Our target is a bacterial zinc finger DksA/TraR C4-type domain-containing protein: MATKTKEINGLTEQQWQELQKLLEGKRRELVKSIETMRARDMEFDPDDNLEELDQAAINQLQAVQLRVLDKEVKLLREVDRTLAKFDTEEFGLCEGTEEPIGYPRLKVRPWARYSIEYAEEKERLEKQTSSRLPGR

Our starting design is a 69-residue minibinder: SEEENRQLARDLKIAQKIDKKLQKAAKKIIASGDDSKKARKKLAKALFIIEFLKKLIAKVKATLKLNNQ

Co-folded model of the target and the binder:
């Protein structure tokens, strides 16, 4: 006789634990990456004659580094926000519909706030209006 | 955002171009056989930045991949 597996927000207990471990691992990875990136000194002595690293190239690399760092800090915030949802049993719910996001999406993007369907519809509607940038 | 993705794509091209030039510079120093203090310092700096760029390029690629999900 088949028994019904207990689920929380469309996830089995095993999937719940797996995704929490994925998020915790991602958090550790991001913290380490951010600390390593911030400690990197890209300051170059002008008397160091690497022709490929004139001042313009140095400036460009520093700008790339800062943009990557900004993205990683923002992602860390999303990961932390998502981890807090495990304490309240809110993890796995689409913020737009309150329906389960689904394991396949969460396996690839465990910090997802929305189902794929809702995210695509939200993006489509934003392209139809003057308010195009998610902003921040 | 789409503008941020376009900037990241440009960033990737910039980092890859500089990486390619530094790889070429390091190979030239090695091939020259120049073992002077100045050559060793220049090579060490090039290799250090190459390793930094390897990590930076990987991170930019990963960010672009995530944005396309």
């Amino acid at each position: 006789m088949a028994t019904k597996t207990k689920e929380i927000n469309g996830l089995t207990e095993q999937q719940w634990q797996e995704l929490q471990k994925l998020l915790e691992g991602k958090r550790r990875e991001l913290v380490k990456s951010i600390e390593t990136m911030r400690a990197r000194d890209m300051e170059f002595d002008p008397d160091d004659n690497l022709e490929e690293l004139d001042q313009a190239a140095i400036n460009q690399l520093q700008a790339v580094q800062l943009r990557v760092l900004d993205k990683e800090v923002k992602l860390l915030r999303e990961v932390d926000r998502t981890l807090a949802k495990f304490d309240t049993e809110e993890f796995g719910l689409c913020e737009g519909t309150e329906e389960p996001i689904g394991y396949p999406r969460l396996k690839v993007r465990p910090w997802a706030r929305y189902s794929i369907e809702y995210a695509e519809e939200k993006e489509r509607l934003e392209k139809q209006t003057s308010s195009r940038l998610p902003g921040r | 955002s789409e503008e941020e993705n376009r900037q990241l794509a440009r960033d990737l091209k910039i980092a890859q171009k500089i990486d390619k030039k530094l790889q070429k510079a390091a190979k030239k120093i090695i091939a020259s056989g120049d073992d002077s203090k100045k050559a060793r310092k220049k090579l060490a700096k090039a290799l250090f930045i190459i390793e930094f760029l390897k990590k930076l390029i990987a991170k930019v690629k990963a960010t672009l991949k995530l944005n396309n999900q």

Let's look at the site. The binder lays two helices against a helical stretch of the target, where nonpolar A57, L61, V64 and V68 sit beside charged R67, K71 and E72. The target's largely looped segment from R40 to L53 adds a mix of oily and charged side chains, and its V108, R109 and W111 meet the binder's far end. The structures and effects on binding are all computed estimates, untested by experiment.

We compare each design with the best so far, the incumbent. Substitutions are always in the binder.

## Design 1: positions 17 and 55

We begin with K to R at position 17, in the first helix, and K to S at position 55, in the second. Neither lysine has a lasting contact with the target. What follows is a predicted enhancement of binding, and both substitutions carry forward. Neither new residue finds a steady partner here, so the contacts don't explain the gain.

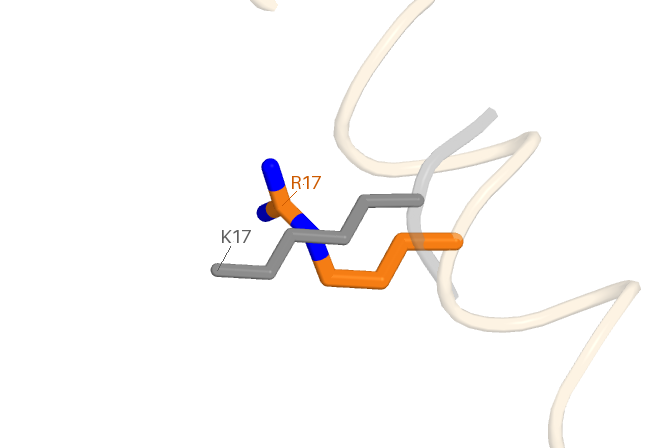
K to R at position 17, with the old side chain gray and the new one orange; target residues, blue in the close-ups, are too distant to appear here. Only one of the repeated predictions is pictured each time, with dashes for its possible hydrogen bonds; some don't hold up in repeat predictions, and the text doesn't count them.

## Design 2: position 52

Next comes F to V at position 52, in the second helix, where the ring lies against the target's R40 and Q65. The computed outcome is an improvement, and this becomes the incumbent. Valine touches the target's R40 and M42, while binder L56 trades target V64 for Q65. A compact side chain may let the helix settle more comfortably.

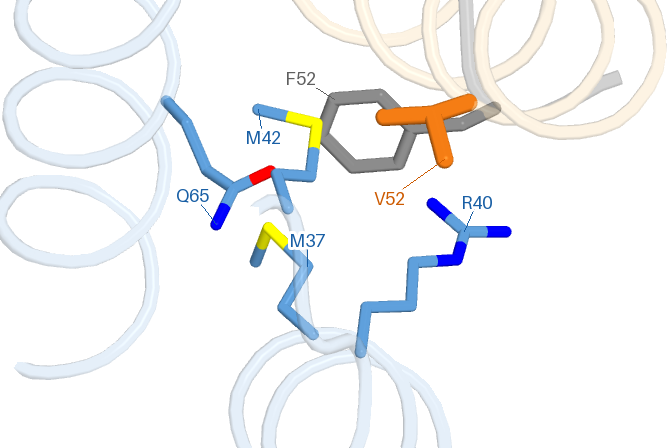
F to V at position 52, with target M37, R40, M42 and Q65.

## Design 3: positions 2 and 21

In the first helix, take E to I at position 2 and K to S at position 21. The old residues graze the target's K127 and E52, respectively. Following these substitutions, predicted binding is essentially unaltered, and the incumbent stays. Isoleucine rests against K127 and serine still just brushes E52, suggesting that these contacts are peripheral.

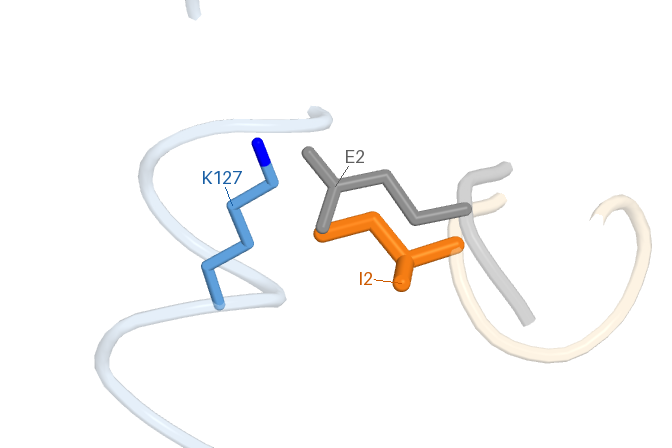
E to I at position 2, with target K127.

## Design 4: positions 11 and 17

The binder is changed by D to E at position 11 and R to N at position 17. In the first helix, D11 touches target V64 and forms a salt bridge with target R67; R17 has no steady partner. What follows is a large predicted impairment, and we keep the incumbent.

Glutamate retains the bridge and the V64 contact, and asparagine makes no stable contact. Perhaps glutamate's extra carbon fits poorly, but the contacts don't explain so large a loss, and this pair cannot separate the two substitutions.

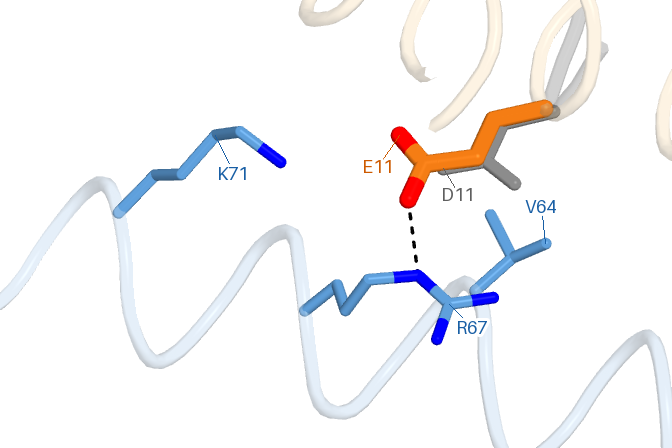
D to E at position 11, with target V64, R67 and K71.

## Design 5: position 11

Now a single change, D to I at position 11, replaces that same aspartate beside target V64 and R67. The modeled outcome is a steep decline, so D11 stays.

Isoleucine touches both residues but cannot form a salt bridge. Binder E4 also loses its bridge to target K71, although one appears between binder K28 and target E52. Together with the glutamate design, this suggests that position 11 needs both negative charge and short reach.

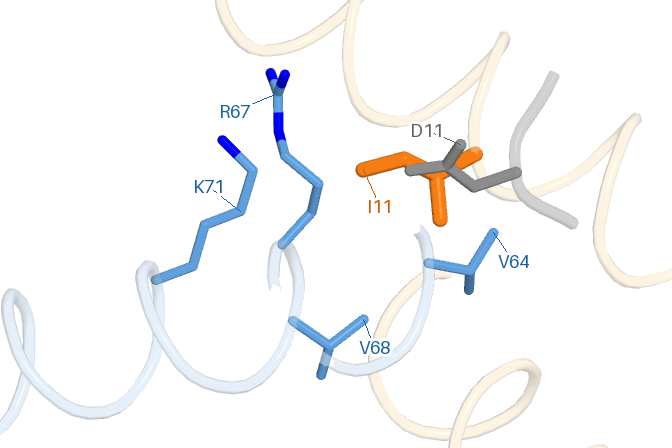
D to I at position 11, with target V64, R67, V68 and K71.

## Design 6: position 48

Consider F to K at position 48, where a second-helix ring leans on the target's R40. Following this substitution, expected binding is about the same, and the incumbent stands. Lysine finds no lasting partner, so the ring's contact seems to contribute little in this setting.

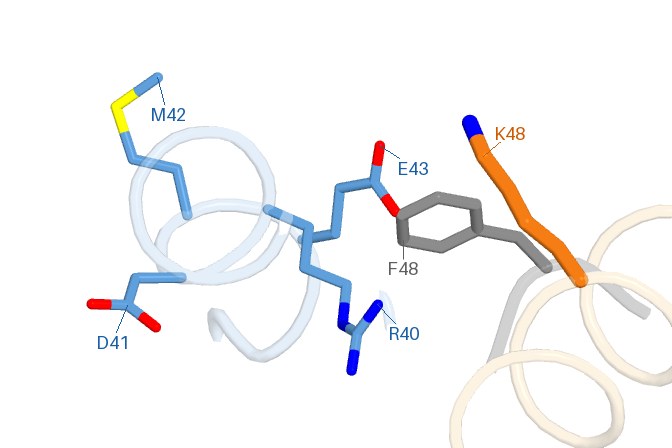
F to K at position 48, with target R40, D41, M42 and E43.

## Design 7: position 42

Here the binder is changed by K to R at position 42, a second-helix residue touching target L50. No net effect on binding is predicted, and we retain lysine. Arginine lies against target D48 and hydrogen-bonds to the backbone of target N49, apparently exchanging one contact for others of similar worth.

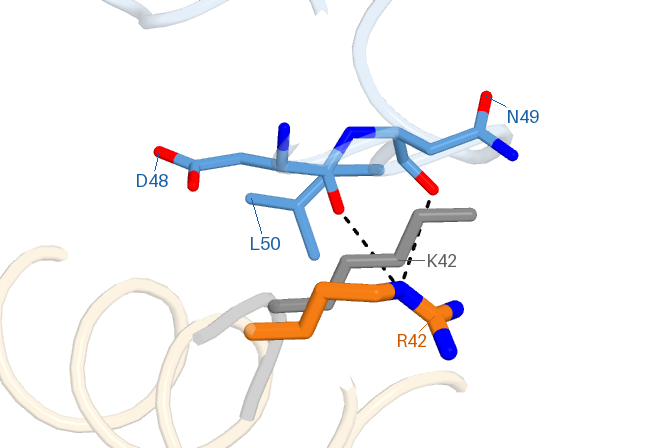
K to R at position 42, with target D48, N49 and L50.

## Design 8: positions 45 and 53

Two changes are made to the second helix: K to I at position 45 and L to A at position 53. The lysine touches target F44 and hydrogen-bonds to the backbone of target E43; the leucine contacts target L61. The predicted outcome is an improvement, and both carry forward.

Isoleucine sits against the target's F44 and D48, while alanine hardly reaches L61. Binder F48 gains contact with target F44, and binder I49 with target L53. Better nonpolar packing along this loop is a plausible reason, though we cannot credit either substitution alone.

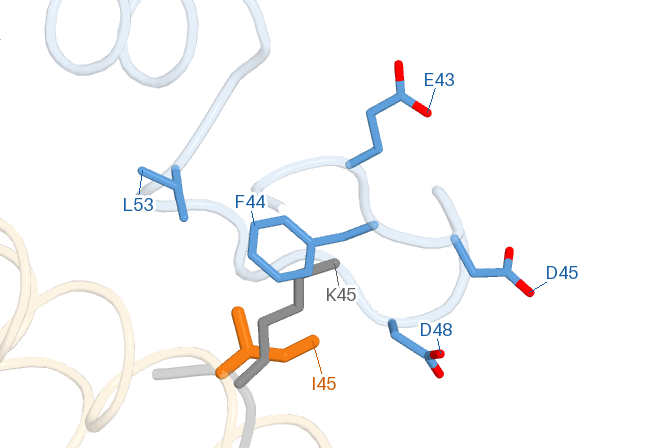
K to I at position 45, with target E43, F44, D45, D48 and L53.

## Design 9: positions 17 and 38

Now take R to N at position 17 with K to Q at position 38. In this incumbent, R17 hydrogen-bonds to target Q60, and K38, in the second helix, skims target D47. Following the pair, computed binding is essentially unaltered, and neither is kept.

Asparagine loses the hydrogen bond, and glutamine still skims D47. Since N17 is tolerated here, the glutamate looks the likelier cause of the decline in design 4.

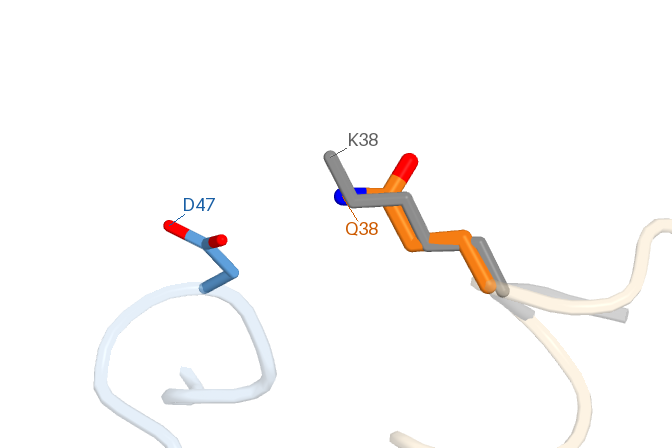
K to Q at position 38, with target D47.

## Design 10: positions 29 and 49

The binder is changed by I to M at position 29 and I to V at position 49. First-helix I29 grazes target L50, while second-helix I49 contacts target M42, F44 and L53. What follows is no net predicted effect, so the incumbent remains. Methionine only brushes target L50 and E52. Valine gives up M42 but holds F44 and L53, which may be enough.

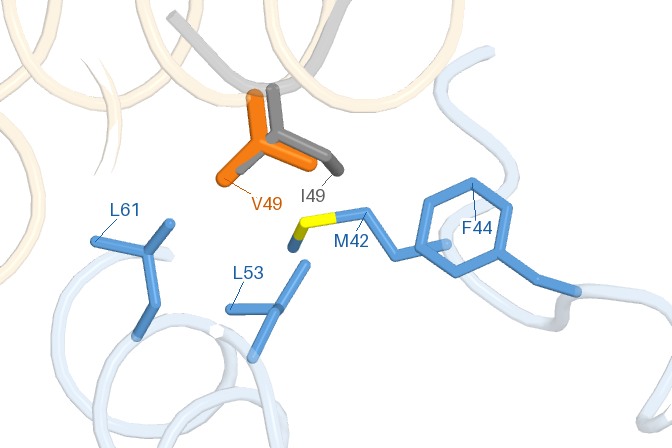
I to V at position 49, with target M42, F44, L53 and L61.

## Design 11: positions 15 and 25

Two first-helix alanines change: A to L at position 15 and A to Y at position 25. A15 scarcely reaches target L61, and A25 rests on target E52. The modeled outcome is no real change, and both alanines stay.

Leucine reaches target V64, and tyrosine spreads over target L50, E51 and E52, hydrogen-bonding to E51. Other contacts disappear, including binder I18 with target A57, so the added bulk may simply redistribute the packing.

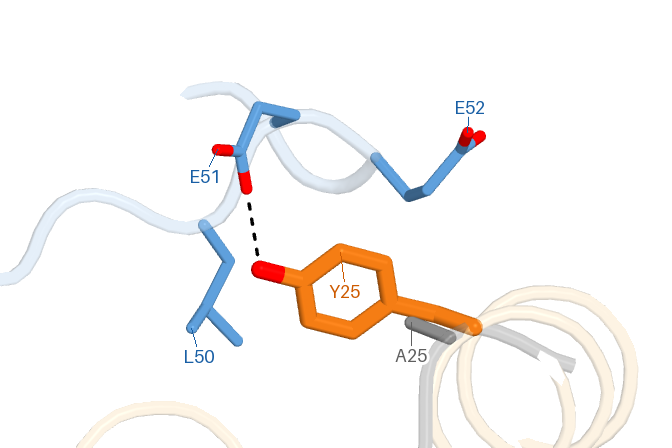
A to Y at position 25, with target L50, E51 and E52.

## Design 12: position 66

Near the end of the second helix, we have L to M at position 66. Leucine lies against the target's R109 and W111, with a backbone hydrogen bond to R109. Following the substitution, predicted binding is about the same, and we keep leucine. Methionine preserves all these interactions, so a flexible nonpolar chain of similar size appears to serve equally well.

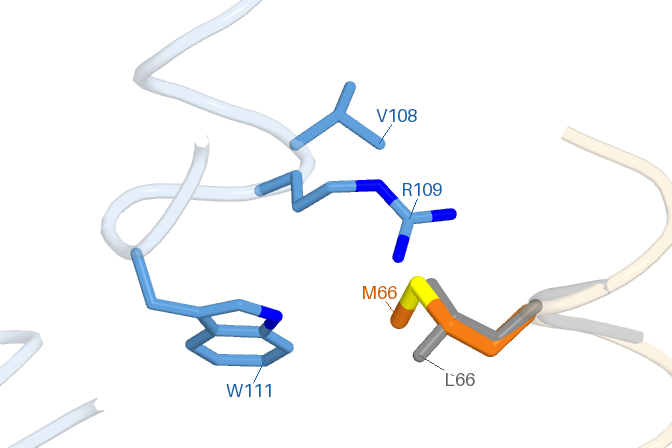
L to M at position 66, with target V108, R109 and W111.

## Design 13: positions 41 and 66

The binder is changed by K to H at position 41 and L to K at position 66. Second-helix K41 forms a salt bridge with target D48, and L66 meets target R109 and W111. What follows is a predicted impairment, and the incumbent stays.

Histidine replaces the bridge with a hydrogen bond. The new lysine loses W111 and the backbone hydrogen bond, only grazing R109, whose positive charge may repel it. Either substitution could contribute.

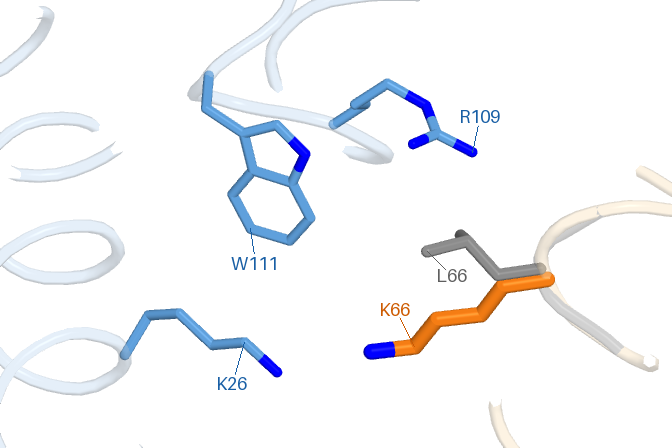
L to K at position 66, with target K26, R109 and W111.

## Design 14: positions 18 and 44

Next are I to V at position 18 and A to R at position 44. First-helix I18 contacts target A57 and L61; second-helix A44 has no regular partner. The computed outcome is no appreciable change, and neither carries forward. Valine keeps both contacts and arginine stays unengaged, which probably explains the tolerance.

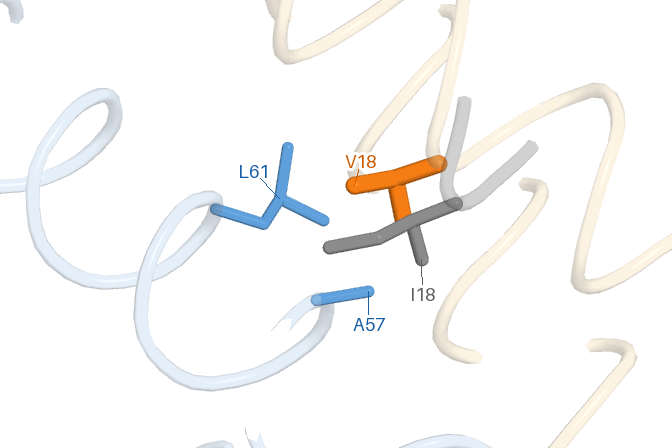
I to V at position 18, with target A57 and L61.

## Design 15: positions 52 and 66

Take V to Q at position 52 with L to V at position 66. V52 now touches target R40 and L61, while L66 lies against target R109 and W111. Following these substitutions, predicted binding is reduced, so the incumbent holds.

Glutamine contacts target R40 and M42 but leaves L61. Valine at 66 keeps the backbone hydrogen bond yet loses the packing against R109 and W111. Added polarity at 52, shorter reach at 66, or both may be responsible.

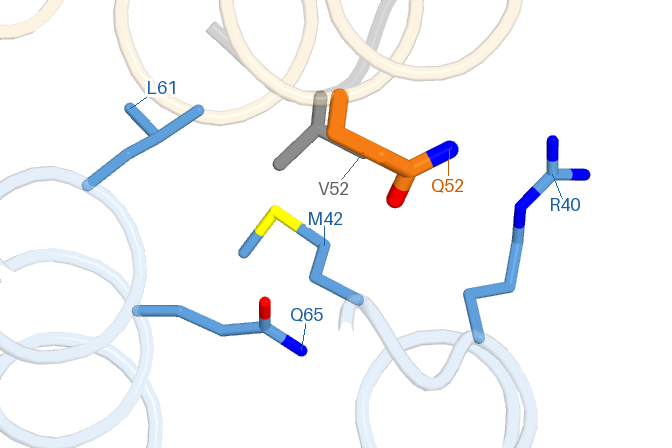
V to Q at position 52, with target R40, M42, L61 and Q65.

## Design 16: positions 46 and 49

The second helix is changed by A to Y at position 46 and I to V at position 49. A46 just brushes target L50, and I49 contacts target M42, F44 and L53. No net effect on binding is predicted, and the incumbent stays. Tyrosine lies against target E52 and L53 and hydrogen-bonds to the E52 backbone, while valine again loses M42. Binder K42 and I45 both leave target D48, so gains and losses may cancel.

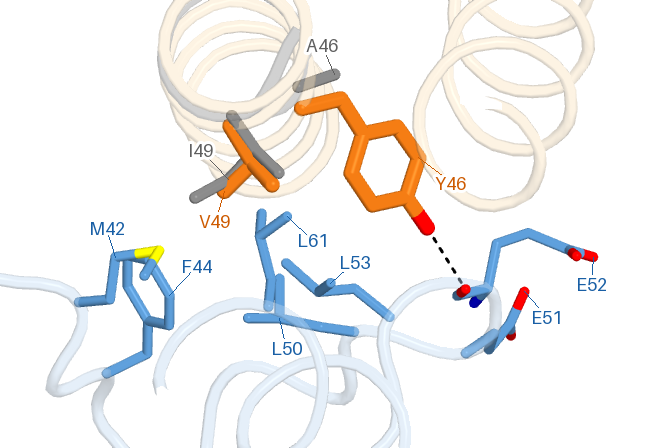
I to V at position 49 and A to Y at position 46, with target residues including M42, F44, L50, E52 and L53.

## What the predictions favor

The best of the series is design 8: SEEENRQLARDLKIAQRIDKKLQKAAKKIIASGDDSKKARKKLAIALFIIEVAKSLIAKVKATLKLNNQ

It carries R17, I45, V52, A53 and S55, and its predicted binding is far better than that of the start.

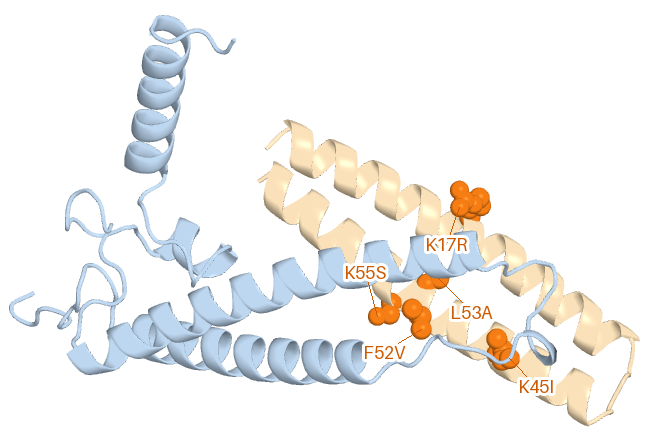
The whole final complex, with the target pale blue, the binder pale orange and the side chains that differ from the start as orange spheres.

So what does this target want? On the binder's first helix, the predictions most clearly favor aspartate at 11, a short acid paired with target R67. Nonpolar I14, I18 and L22 cover the target's V64, A57, L61 and L53, with valine tolerated at 18.

On the second helix, they favor compact, nonpolar valine at 52, and isoleucine at 45 together with alanine at 53. Isoleucine or valine at 49 covers target F44 and L53, and leucine or methionine at 66 reaches target R109 and W111. In the final model, binder S55 hydrogen-bonds to target R40, binder L56 covers the nonpolar helical patch, and binder E4, K41 and K59 pair with target K71, D48 and E72, although no design isolates their contributions.

The predictions argue against lengthening or neutralizing the acid at 11 and against phenylalanine at 52. Less certainly, because the substitutions come in pairs, they disfavor glutamine at 52, histidine at 41, and lysine or valine at 66. Designs with tyrosine at 25 or 46 add contacts without predicted benefit, so the models favor fitting the existing interface over adding bulk around it.